# Substitutions in a nanobody against Hsp15

The target is the ribosome-associated heat shock protein Hsp15 from Caulobacteraceae.

Target sequence: MSDLGLMATSASCRVDVWLWRARFVKTRSLAAALVERGAVRLTHQGRQVRLDKPSRCVHPGDSLVFSLNERITAVRIEALGERRGPPSEARALYSPLDVVDPG

Starting nanobody, numbered sequentially rather than by an antibody scheme: EVQLVESGGGLVQPGRSLTLSCAASGFTSSIDSMGWYRQAPGKQRELVAAILSSSTTYADSVKGRFTISRDNAKNSIYLQMNSLRPEDTALYYCAAISLLKGKAYWGQGTQVTVSS

In silico complex, binder last:
């Protein structure tokens, strides 16, 4: 039965929770602060979405760009996850976009 | 496609200033971030400064000396570099990130050389 798993992956997942599950930030509070200071941008279904609250939900297929630790990171969300697991599990939640390669 | 054209690089003495400019053309409403990166010979490319929405980010090595700014009407960014040091010598690249396109765009770079 995959309906429960699909519901979990497609259920509401806050952007701050997702950033924490994906191990981009160490705590949910840091993720929330990142969003609140305007350091995260979201594209949903091919459109830019205003990210004014850390509780704004994200979905698989969304893309994020954010500024953290003197870096700009851009990713596509592949899965929402269910927990903050080990690094290999976290890396499976996203695909990186290449933003640091002058060619 | 977005195209990025840098200018303002050159040879300057330590302690002097330079301003770099980067003009984006081929306009798209999907530019999510613009910034400056640099690469010195034999070193990896590093972020210098970037603008993402209303947030700015600087590398620790340039804080207090460099200032990034954006002119939204011209779709351009600038890097004011004050108190230049020999370690700032590098090829400086303008970059723009588009989430809609799923990629980053890069200029060809402008050389900054700080030497006596």
């Amino acid at each position: 039965m995959s309906d429960l798993g699909l519901m979990a992956t497609s259920a509401s997942c806050r952007v701050d929770v997702w950033l924490w599950r994906a191990r981009f930030v160490k705590t949910r509070s840091l993720a929330a602060a990142l969003v609140e200071r305007g350091a995260v941008r979201l594209t949903h279904q091919g459109r830019q979405v205003r990210l004014d609250k850390p509780s704004r939900c994200v979905h698989p297929g969304d893309s994020l760009v954010f500024s953290l630790n003197e870096r700009i990171t851009a990713v596509r969300i592949e899965a929402l996850g269910e927990r903050r697991g080990p690094p290999s599990e976290a890396r499976a939640l996203y695909s990186p976009l290449d933003v640091v390669d002058p060619g | 496609e977005v195209q990025l054209v840098e200018s303002g690089g050159g040879l300057v003495q330590p302690g002097r200033s330079l301003t770099l400019s980067c003009a984006a053309s081929g306009f798209t409403s999907s530019i999510d971030s613009m910034g400056w990166y640099r690469q010195a010979p034999g070193k990896q490319r590093e972020l210098v400064a970037a603008i993402l929405s209303s947030s700015t980010t600087y590398a620790d090595s340039v804080k207090g000396r460099f200032t990034i700014s954006r002119d939204n009407a011209k779709n351009s960014i600038y890097l004011q570099m004050n108190s230049l040091r020999p370690e700032d010598t590098a090829l400086y690249y303008c970059a723009a990130i588009s989430l809609l396109k799923g990629k980053a765009y890069w200029g060809q770079g402008t050389q900054v050389t700080v030497s006596s």

All structures here are computed, and every binding effect is a prediction, not a measurement.

## 1. Ser33→Leu

Ser33, in the binder's CDR1, only grazes the target's Ile72. Following Ser33→Leu, predicted binding is greatly reduced.

The candidate cannot be placed reliably on the target, so its contacts are unknown. Leucine beside isoleucine sounds attractive, but this position may lack room for it. The starting design remains the baseline.

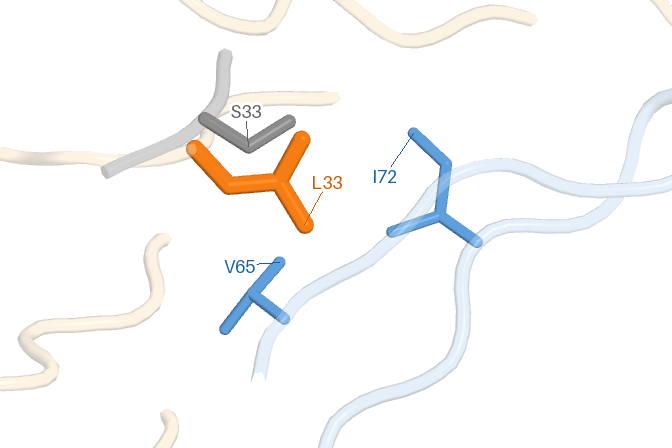
Ser33→Leu near target Val65 and Ile72, with the old side chain in gray, the new one in orange and target residues in blue. Only one of the repeated predictions is pictured each time, with dashes for its possible hydrogen bonds; some don't hold up in repeat predictions, and the text doesn't count them.

## 2. Leu52→Ile

Leu52, in CDR2, rests against target Ala39, Val40, Arg41, Val65 and Phe66. Leu52→Ile moves predicted binding upward, and the candidate becomes the baseline.

Ile52 keeps those partners and adds target Ser67 and Ile72. Elsewhere, binder Thr57 loses its hydrogen bond to Ser67 and its contact with Glu70, and binder Trp106 loses a hydrogen bond to the backbone of Asp101. Isoleucine is the same size as leucine but branches nearer the backbone, so a better fit to this largely nonpolar patch probably outweighs the losses.

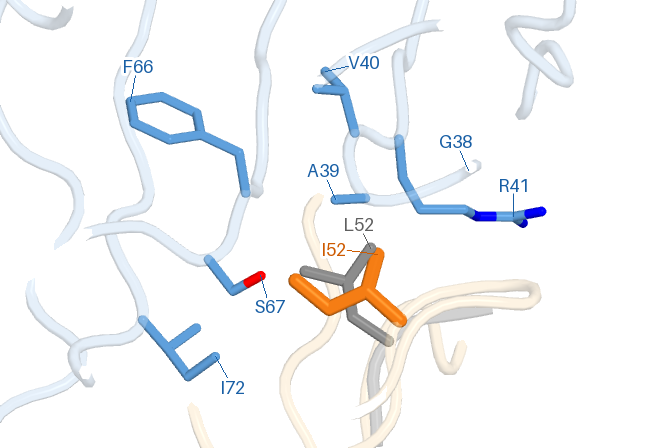
Leu52→Ile among target Ala39, Val40, Arg41, Phe66, Ser67 and Ile72.

## 3. Ser53→Phe/Thr57→Leu

In CDR2, Ser53 brushes target Gly38 and Arg41, while Thr57 lies against Ser67. With Ser53→Phe/Thr57→Leu, modelled binding comes out far weaker than for the baseline, which is kept.

No dependable bound structure emerges. Replacing small polar residues with bulky nonpolar ones may crowd the loop against the target, but the two effects cannot be separated.

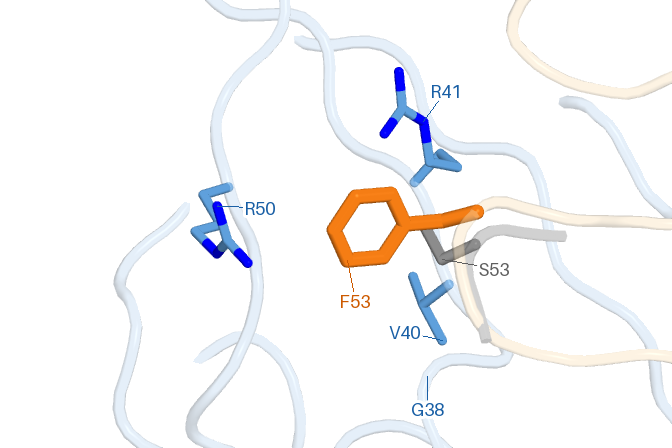
Ser53→Phe with target Gly38, Val40, Arg41 and Arg50.

## 4. Thr57→Ser/Leu99→Ala

Thr57 of CDR2 contacts target Ser67, and Leu99 of CDR3 covers Thr43, Ser63, Leu64 and Val65 on the target's strands. Following Thr57→Ser/Leu99→Ala, predicted binding is reduced, and neither substitution is kept.

Ser57 forms a hydrogen bond to Ser67, but Ala99 only skims Thr43, Ser63, Val65 and Leu97. Binder Asp32 gains contact with Val65, while binder Ser29 loses its backbone hydrogen bond to target Gln48. Removing most of a well-seated leucine is the likeliest cost, though the pairing leaves that unproven.

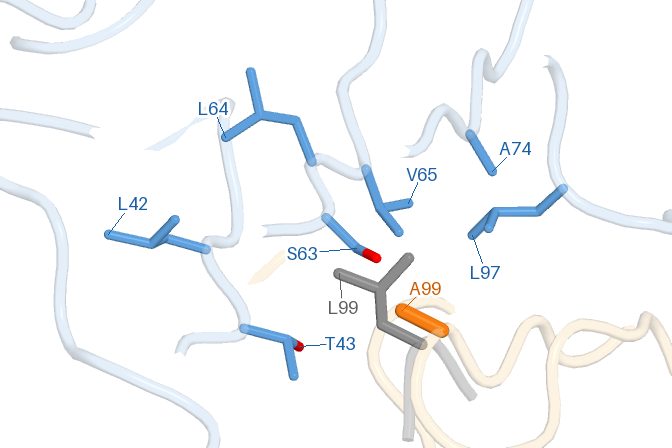
Leu99→Ala facing target Thr43, Ser63, Leu64, Val65 and Leu97.

## 5. Ile31→Gln

Ile31, in CDR1, makes only glancing contact with target Gln48. Ile31→Gln sends predicted binding sharply downward, so the baseline stands.

Gln31 makes a backbone hydrogen bond to target Arg41, and the backbones of binder Ser54 and target Gly38 also bond. Meanwhile, binder Ser30 loses its backbone hydrogen bond to Gln48, and binder Ile52 loses contact with Arg41. These scattered changes suggest that isoleucine helps shape the loop: a residue can matter while hardly touching the target.

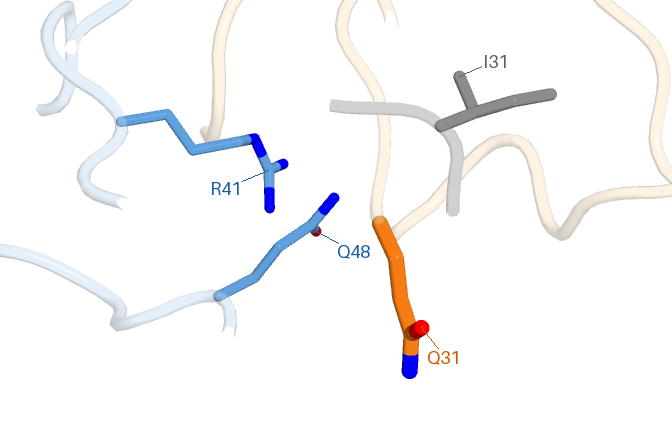
Ile31→Gln near target Arg41 and Gln48, with the old binder superimposed on the new pose.

## 6. Ile52→Phe

Ile52 of CDR2 sits among target Ala39, Val40, Arg41, Val65, Phe66, Ser67 and Ile72. With Ile52→Phe, computed binding is much weaker than for the baseline, and isoleucine stays.

The candidate has no trustworthy placement. Phenylalanine preserves the nonpolar character, so its larger, rigid ring is probably a poor match for the available space.

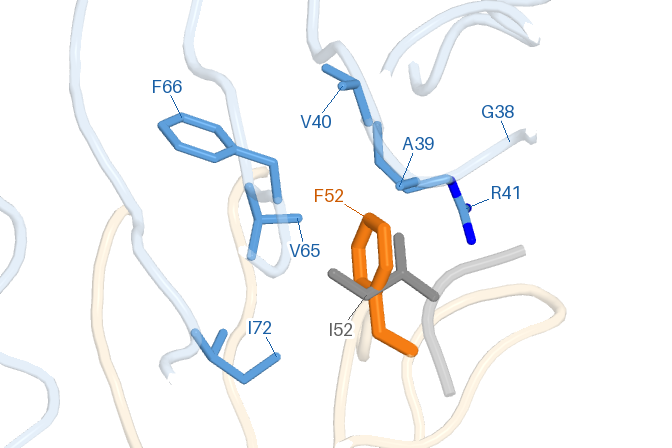
Ile52→Phe among target Ala39, Val40, Arg41, Val65, Phe66 and Ile72.

## 7. Leu100→Ile/Lys103→Arg

In CDR3, Leu100 lies against target Gly46, and Lys103 just reaches Asp98. Following Leu100→Ile/Lys103→Arg, predicted binding is enhanced, and both substitutions enter the baseline.

Ile100 retains Gly46 and adds target Gln48, while Arg103 lightly touches Val99 and forms no salt bridge. The extra packing from isoleucine's different branching is a plausible explanation, but neither substitution is tested alone.

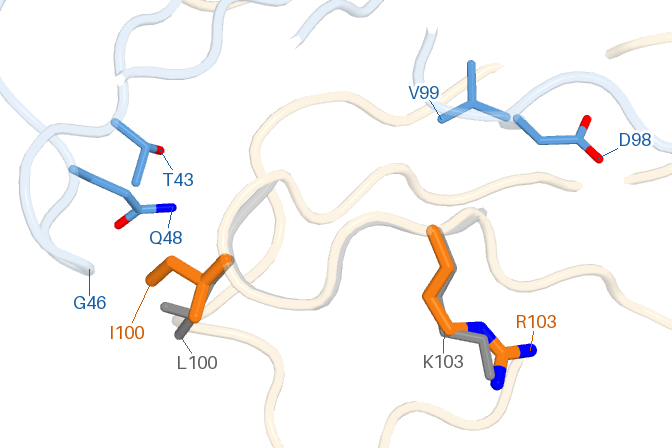
Leu100→Ile/Lys103→Arg with target Thr43, Gly46, Gln48, Asp98 and Val99.

## 8. Leu99→Tyr

Leu99 of CDR3 now contacts target Arg41 as well as Thr43, Ser63, Leu64 and Val65. For Leu99→Tyr, the predicted change in binding is steeply downward, and the baseline is unchanged.

The bound arrangement is too uncertain to read. A patch that accommodates leucine may be unable to take a long aromatic side chain or satisfy its hydroxyl group.

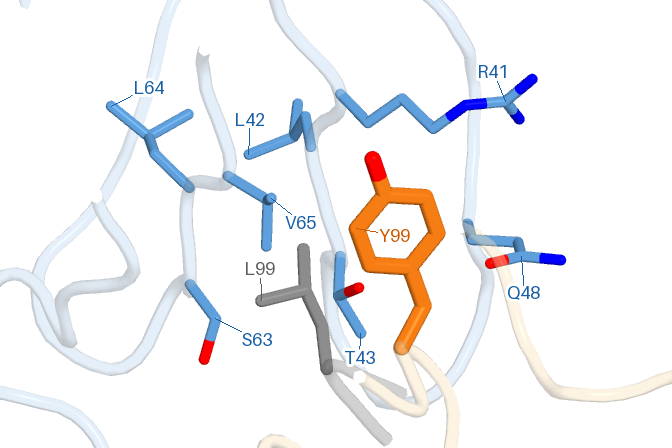
Leu99→Tyr facing target Arg41, Thr43, Ser63, Leu64 and Val65.

## 9. Ser53→Glu

Ser53 of CDR2 sits at the edge of contact with target Gly38 and Arg41. With Ser53→Glu, predicted binding comes out weaker than for the baseline, so serine is retained.

Glu53 presses against both residues and forms a salt bridge with Arg41. Binder Trp106 gains contact with target Pro102, but binder Ser29 loses its backbone hydrogen bond to Gln48. Arg41 already pairs with binder Asp32, so another carboxylate may gain too little to repay the cost of shedding its water.

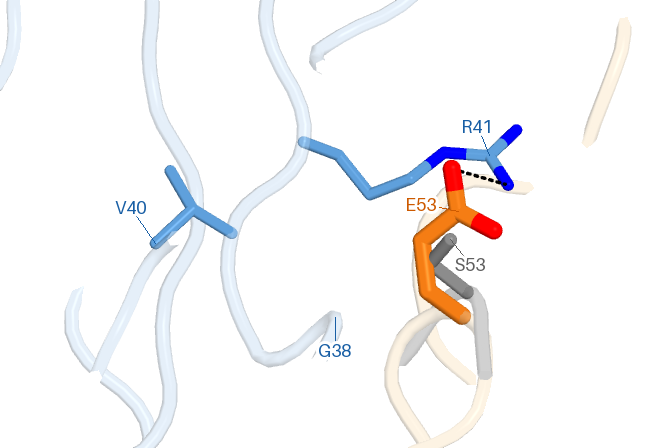
Ser53→Glu beside target Gly38, Val40 and Arg41.

## 10. Ser54→Thr

Ser54, also in CDR2, grazes target Arg37 and Gly38. Following Ser54→Thr, predicted binding is essentially unaltered, and the substitution is not adopted.

Thr54 touches the same residues just as lightly, and binder Trp106 gains contact with target Pro102. At this peripheral position, the added methyl group seems to find little to bury or collide with.

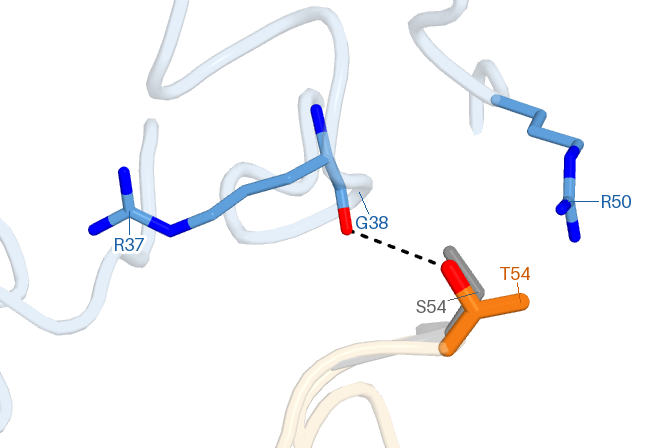
Ser54→Thr near target Arg37, Gly38 and Arg50.

## 11. Ser53→Asp/Ser54→Asp

These CDR2 serines make marginal contacts, Ser53 with target Gly38 and Arg41, and Ser54 with Arg37 and Gly38. Ser53→Asp/Ser54→Asp shifts computed binding downward, leaving the baseline in place.

Asp53 lies against Arg41 and forms a salt bridge, while Asp54 remains marginal. A hydrogen bond from binder Ser30 to target Gln48 replaces the backbone bond from Ser29, and binder Trp106 loses contact with target Asp101. As with Glu53, a new salt bridge brings no predicted benefit, perhaps because desolvation and repulsion among nearby acidic groups outweigh it.

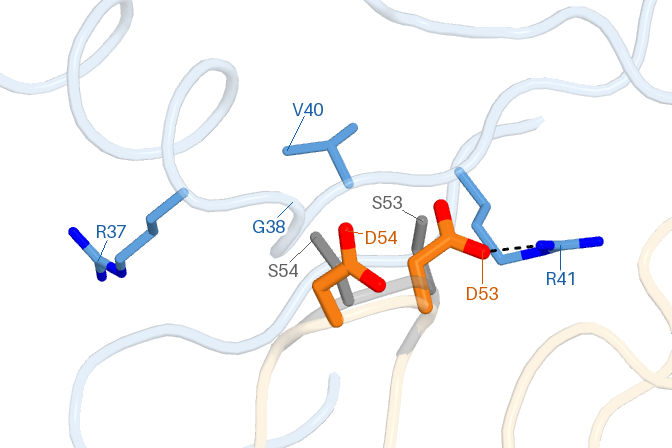
Ser53→Asp/Ser54→Asp with target Arg37, Gly38, Val40 and Arg41.

## 12. Asp32→Ser/Thr57→Gly

Asp32 of CDR1 lies against target Arg41, forms a salt bridge with it and hydrogen-bonds to Gln48. Thr57 of CDR2 contacts Ser67. With Asp32→Ser/Thr57→Gly, binding is predicted to be far weaker than for the baseline, and both are discarded.

Ser32 still bonds to Gln48 and makes a backbone hydrogen bond to Arg41, but the salt bridge is gone. Gly57 has no consistent partner, and binder Ile100 loses target Gly46. The missing charge pair probably matters, although glycine may also loosen CDR2.

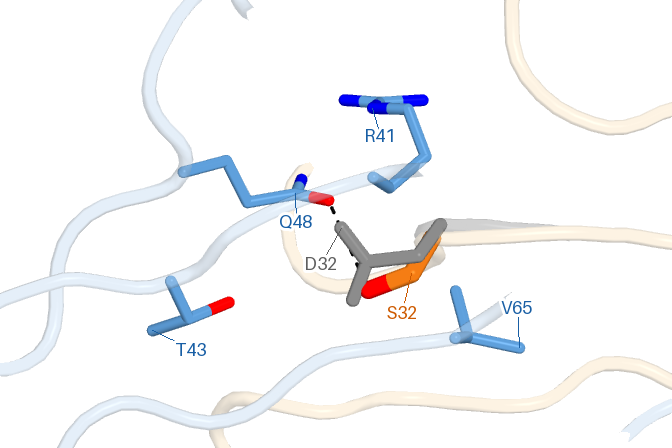
Asp32→Ser with target Arg41, Thr43, Gln48 and Val65.

## 13. Gly102→Ala

Gly102, in the binder's CDR3, has no lasting contact with the target. Following Gly102→Ala, modelled binding is about the same, and the baseline keeps glycine.

Ala102 also finds no steady partner, although binder Ile97 gains contact with target Ile72, and binder Trp106 with target Pro102. The loop apparently tolerates a side chain here, but a methyl group is probably too short to contribute.

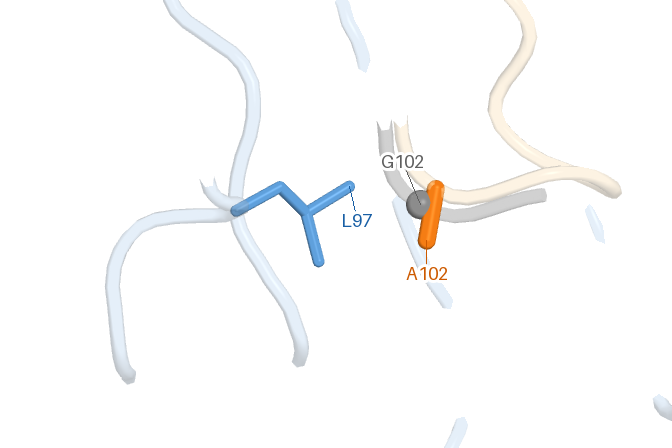
Gly102→Ala with target Leu97.

## 14. Lys101→Phe/Gly102→Trp

Neither Lys101 nor Gly102 of CDR3 consistently touches the target. Lys101→Phe/Gly102→Trp moves predicted binding upward, and this candidate becomes the baseline.

Phe101 remains without a steady partner, but Trp102 spreads across target Ser63, Val75, Arg76, Pro96 and Leu97. Binder Ile97 also gains contact with Ile72. The broad indole ring likely covers surface that glycine and alanine cannot reach, though an indirect contribution from Phe101 is possible.

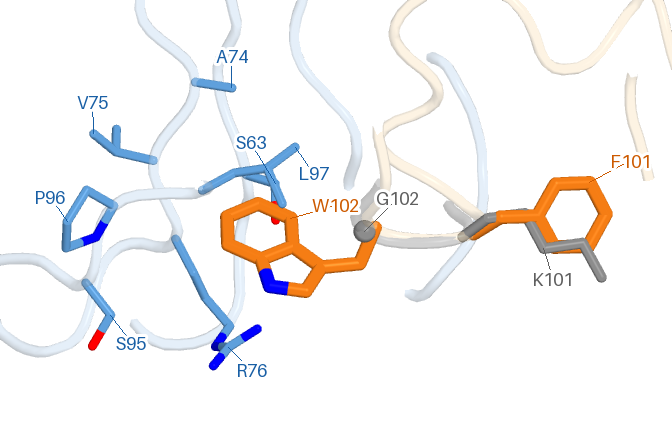
Lys101→Phe/Gly102→Trp with target Ser63, Val75, Arg76, Pro96 and Leu97.

## 15. Trp102→Glu

Trp102 of CDR3 covers target Ser63, Val75, Arg76, Pro96 and Leu97. With Trp102→Glu, computed binding comes out weaker than for the baseline, so tryptophan stays.

Glu102 forms a salt bridge with Arg76 and keeps Leu97, but gives up the rest of the patch. Binder Arg45 gains a salt bridge with target Asp101, and binder Leu99 gains contact with Leu42. Because Phe101 is unchanged, this comparison isolates position 102 and suggests that broad packing is worth more there than a charge pair.

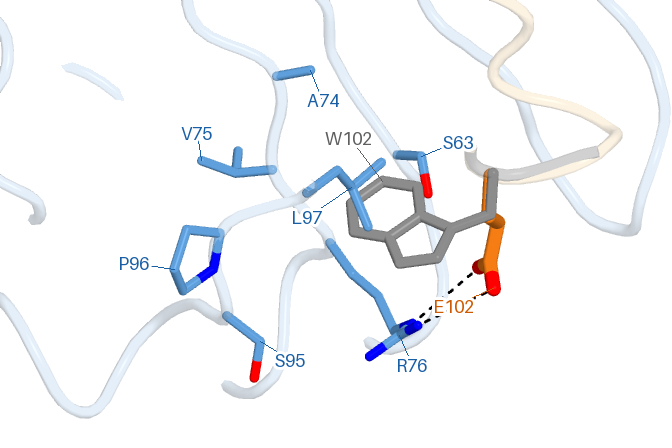
Trp102→Glu facing target Ser63, Val75, Arg76, Pro96 and Leu97.

## 16. Ile52→Thr

In this baseline, Ile52 of CDR2 contacts target Ala39, Arg41, Val65, Phe66, Ser67 and Ile72. Following Ile52→Thr, predicted binding is severely reduced, and the substitution is dropped.

The modelled complex is too uncertain to assign contacts. Threonine branches like isoleucine but is smaller and polar, so branching alone appears insufficient. Taken with leucine and phenylalanine, this points to a site that selects for size, shape and hydrophobicity together.

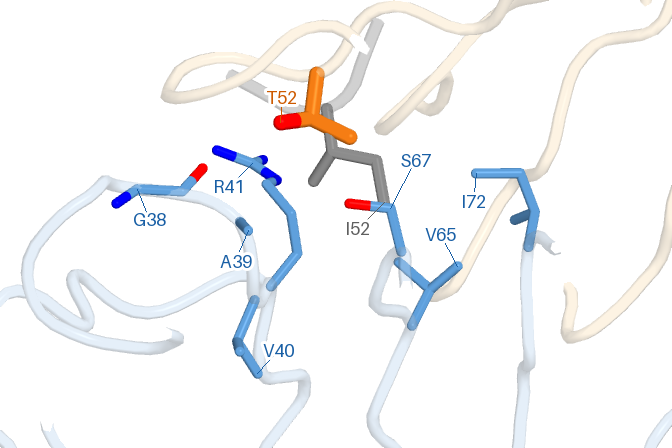
Ile52→Thr, overlaid on the earlier design's pose, with target Ala39, Arg41, Val65, Ser67 and Ile72.

## 17. Leu99→Gln

Leu99 of CDR3 rests on target Thr43, Ser63, Leu64 and Val65. Leu99→Gln takes computed binding a long way downward, and the baseline holds.

No reliable binding geometry is found. Glutamine is close to leucine in size, so the likely problem is placing a polar amide where a hydrocarbon side chain was sheltered from water.

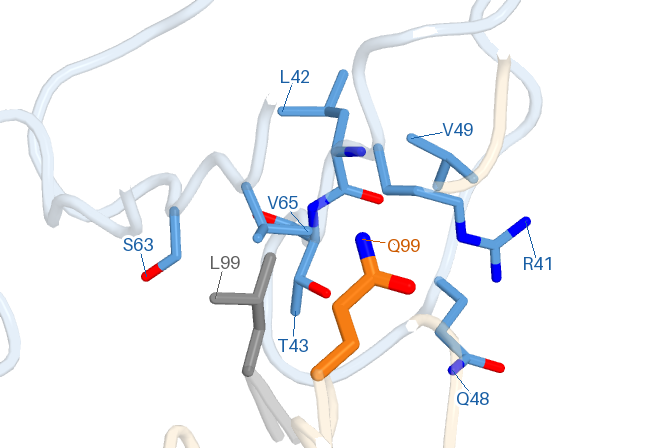
Leu99→Gln, overlaid on the earlier design's pose, with target Arg41, Thr43, Ser63 and Val65.

## 18. Ser53→Gly/Trp102→Glu

Ser53 of CDR2 brushes target Gly38 and Arg41, while Trp102 of CDR3 lies across Ser63, Val75, Arg76, Pro96 and Leu97. With Ser53→Gly/Trp102→Glu, predicted binding is weaker than for the baseline, and neither is carried forward.

Gly53 keeps serine's faint contacts, and binder Ile52 loses target Ala39. Glu102 again pairs with Arg76 and touches Leu97. Since Trp102→Glu is unfavorable alone, it could account for the decline, and glycine does not rescue it.

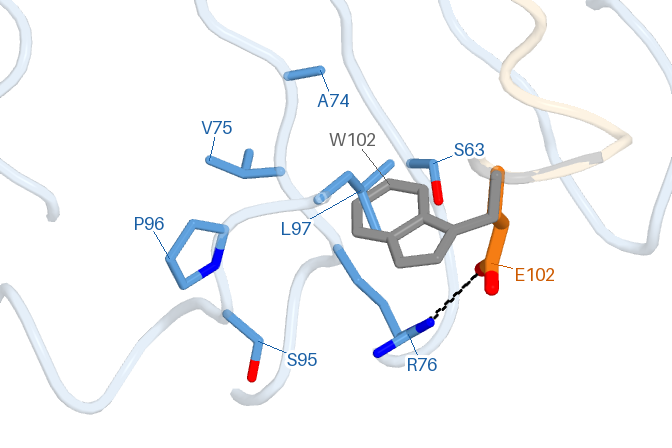
Trp102→Glu with target Ser63, Val75, Arg76, Pro96 and Leu97.

## 19. Asp32→Asn/Ile97→Val

Asp32 of CDR1 forms a salt bridge with target Arg41 and a hydrogen bond with Gln48. Ile97 of CDR3 nestles against target Val65, Ile72 and Val99. Following Asp32→Asn/Ile97→Val, predicted binding is greatly reduced, and the baseline is retained.

The candidate has no convincing position on the target. Both substitutions look conservative, yet one removes a charge and the other trims a nonpolar side chain at the interface. Either or both could be responsible.

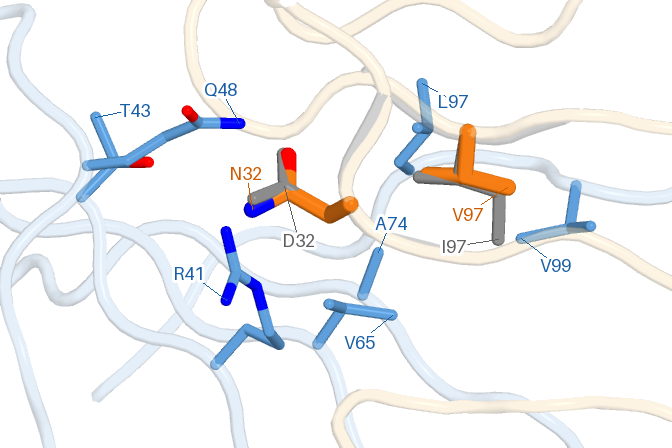
Asp32→Asn/Ile97→Val, overlaid on the earlier design's pose, with target Arg41, Gln48, Val65 and Val99.

## The final design and what Hsp15 asks of a binder

The best design is candidate 14, which carries Leu52→Ile/Leu100→Ile/Lys101→Phe/Gly102→Trp/Lys103→Arg. It is predicted to bind far better than the starting nanobody, and its interface is modelled with confidence.

Final sequence: EVQLVESGGGLVQPGRSLTLSCAASGFTSSIDSMGWYRQAPGKQRELVAAIISSSTTYADSVKGRFTISRDNAKNSIYLQMNSLRPEDTALYYCAAISLIFWRAYWGQGTQVTVSS

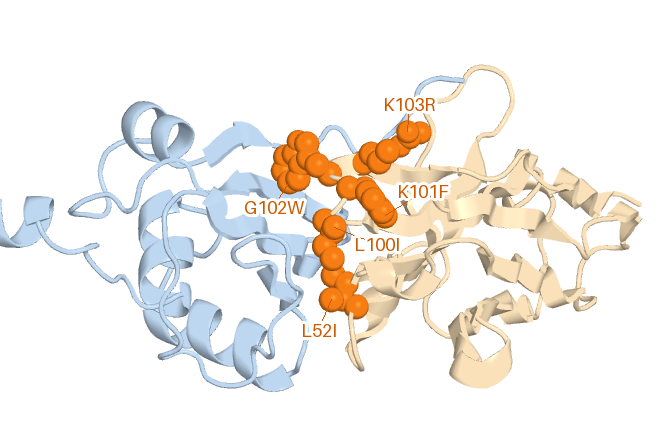
The whole final complex, with the target in pale blue, the binder in pale orange and side chains that differ from the start as orange spheres.

The predictions favor closely fitted nonpolar side chains on the target's strands around Val65 and Ile72. Of the residues tried, binder position 52 does best with isoleucine and position 99 with leucine, and both fare much worse with the aromatic or polar replacements tested. Ile97 and framework Leu47 contact the same face. Position 102 has room for tryptophan, which extends the interface toward target Val75, Arg76 and Pro96. Ile100 reaches target Gly46 and Gln48, although its individual value, like that of Phe101 and Arg103, is unresolved.

Among polar contacts, the predictions favor keeping binder Asp32 opposite target Arg41 and Gln48, with the caveat that it is only ever replaced alongside another residue. They also favor keeping Ile31, in the stretch of CDR1 that makes backbone hydrogen bonds to Gln48, and small neutral residues at positions 53 and 54. They weigh against leucine at 33, added bulk at 53 and 57 together, and acidic residues at 53 or 102, where new salt bridges to target arginines come with weaker predicted binding.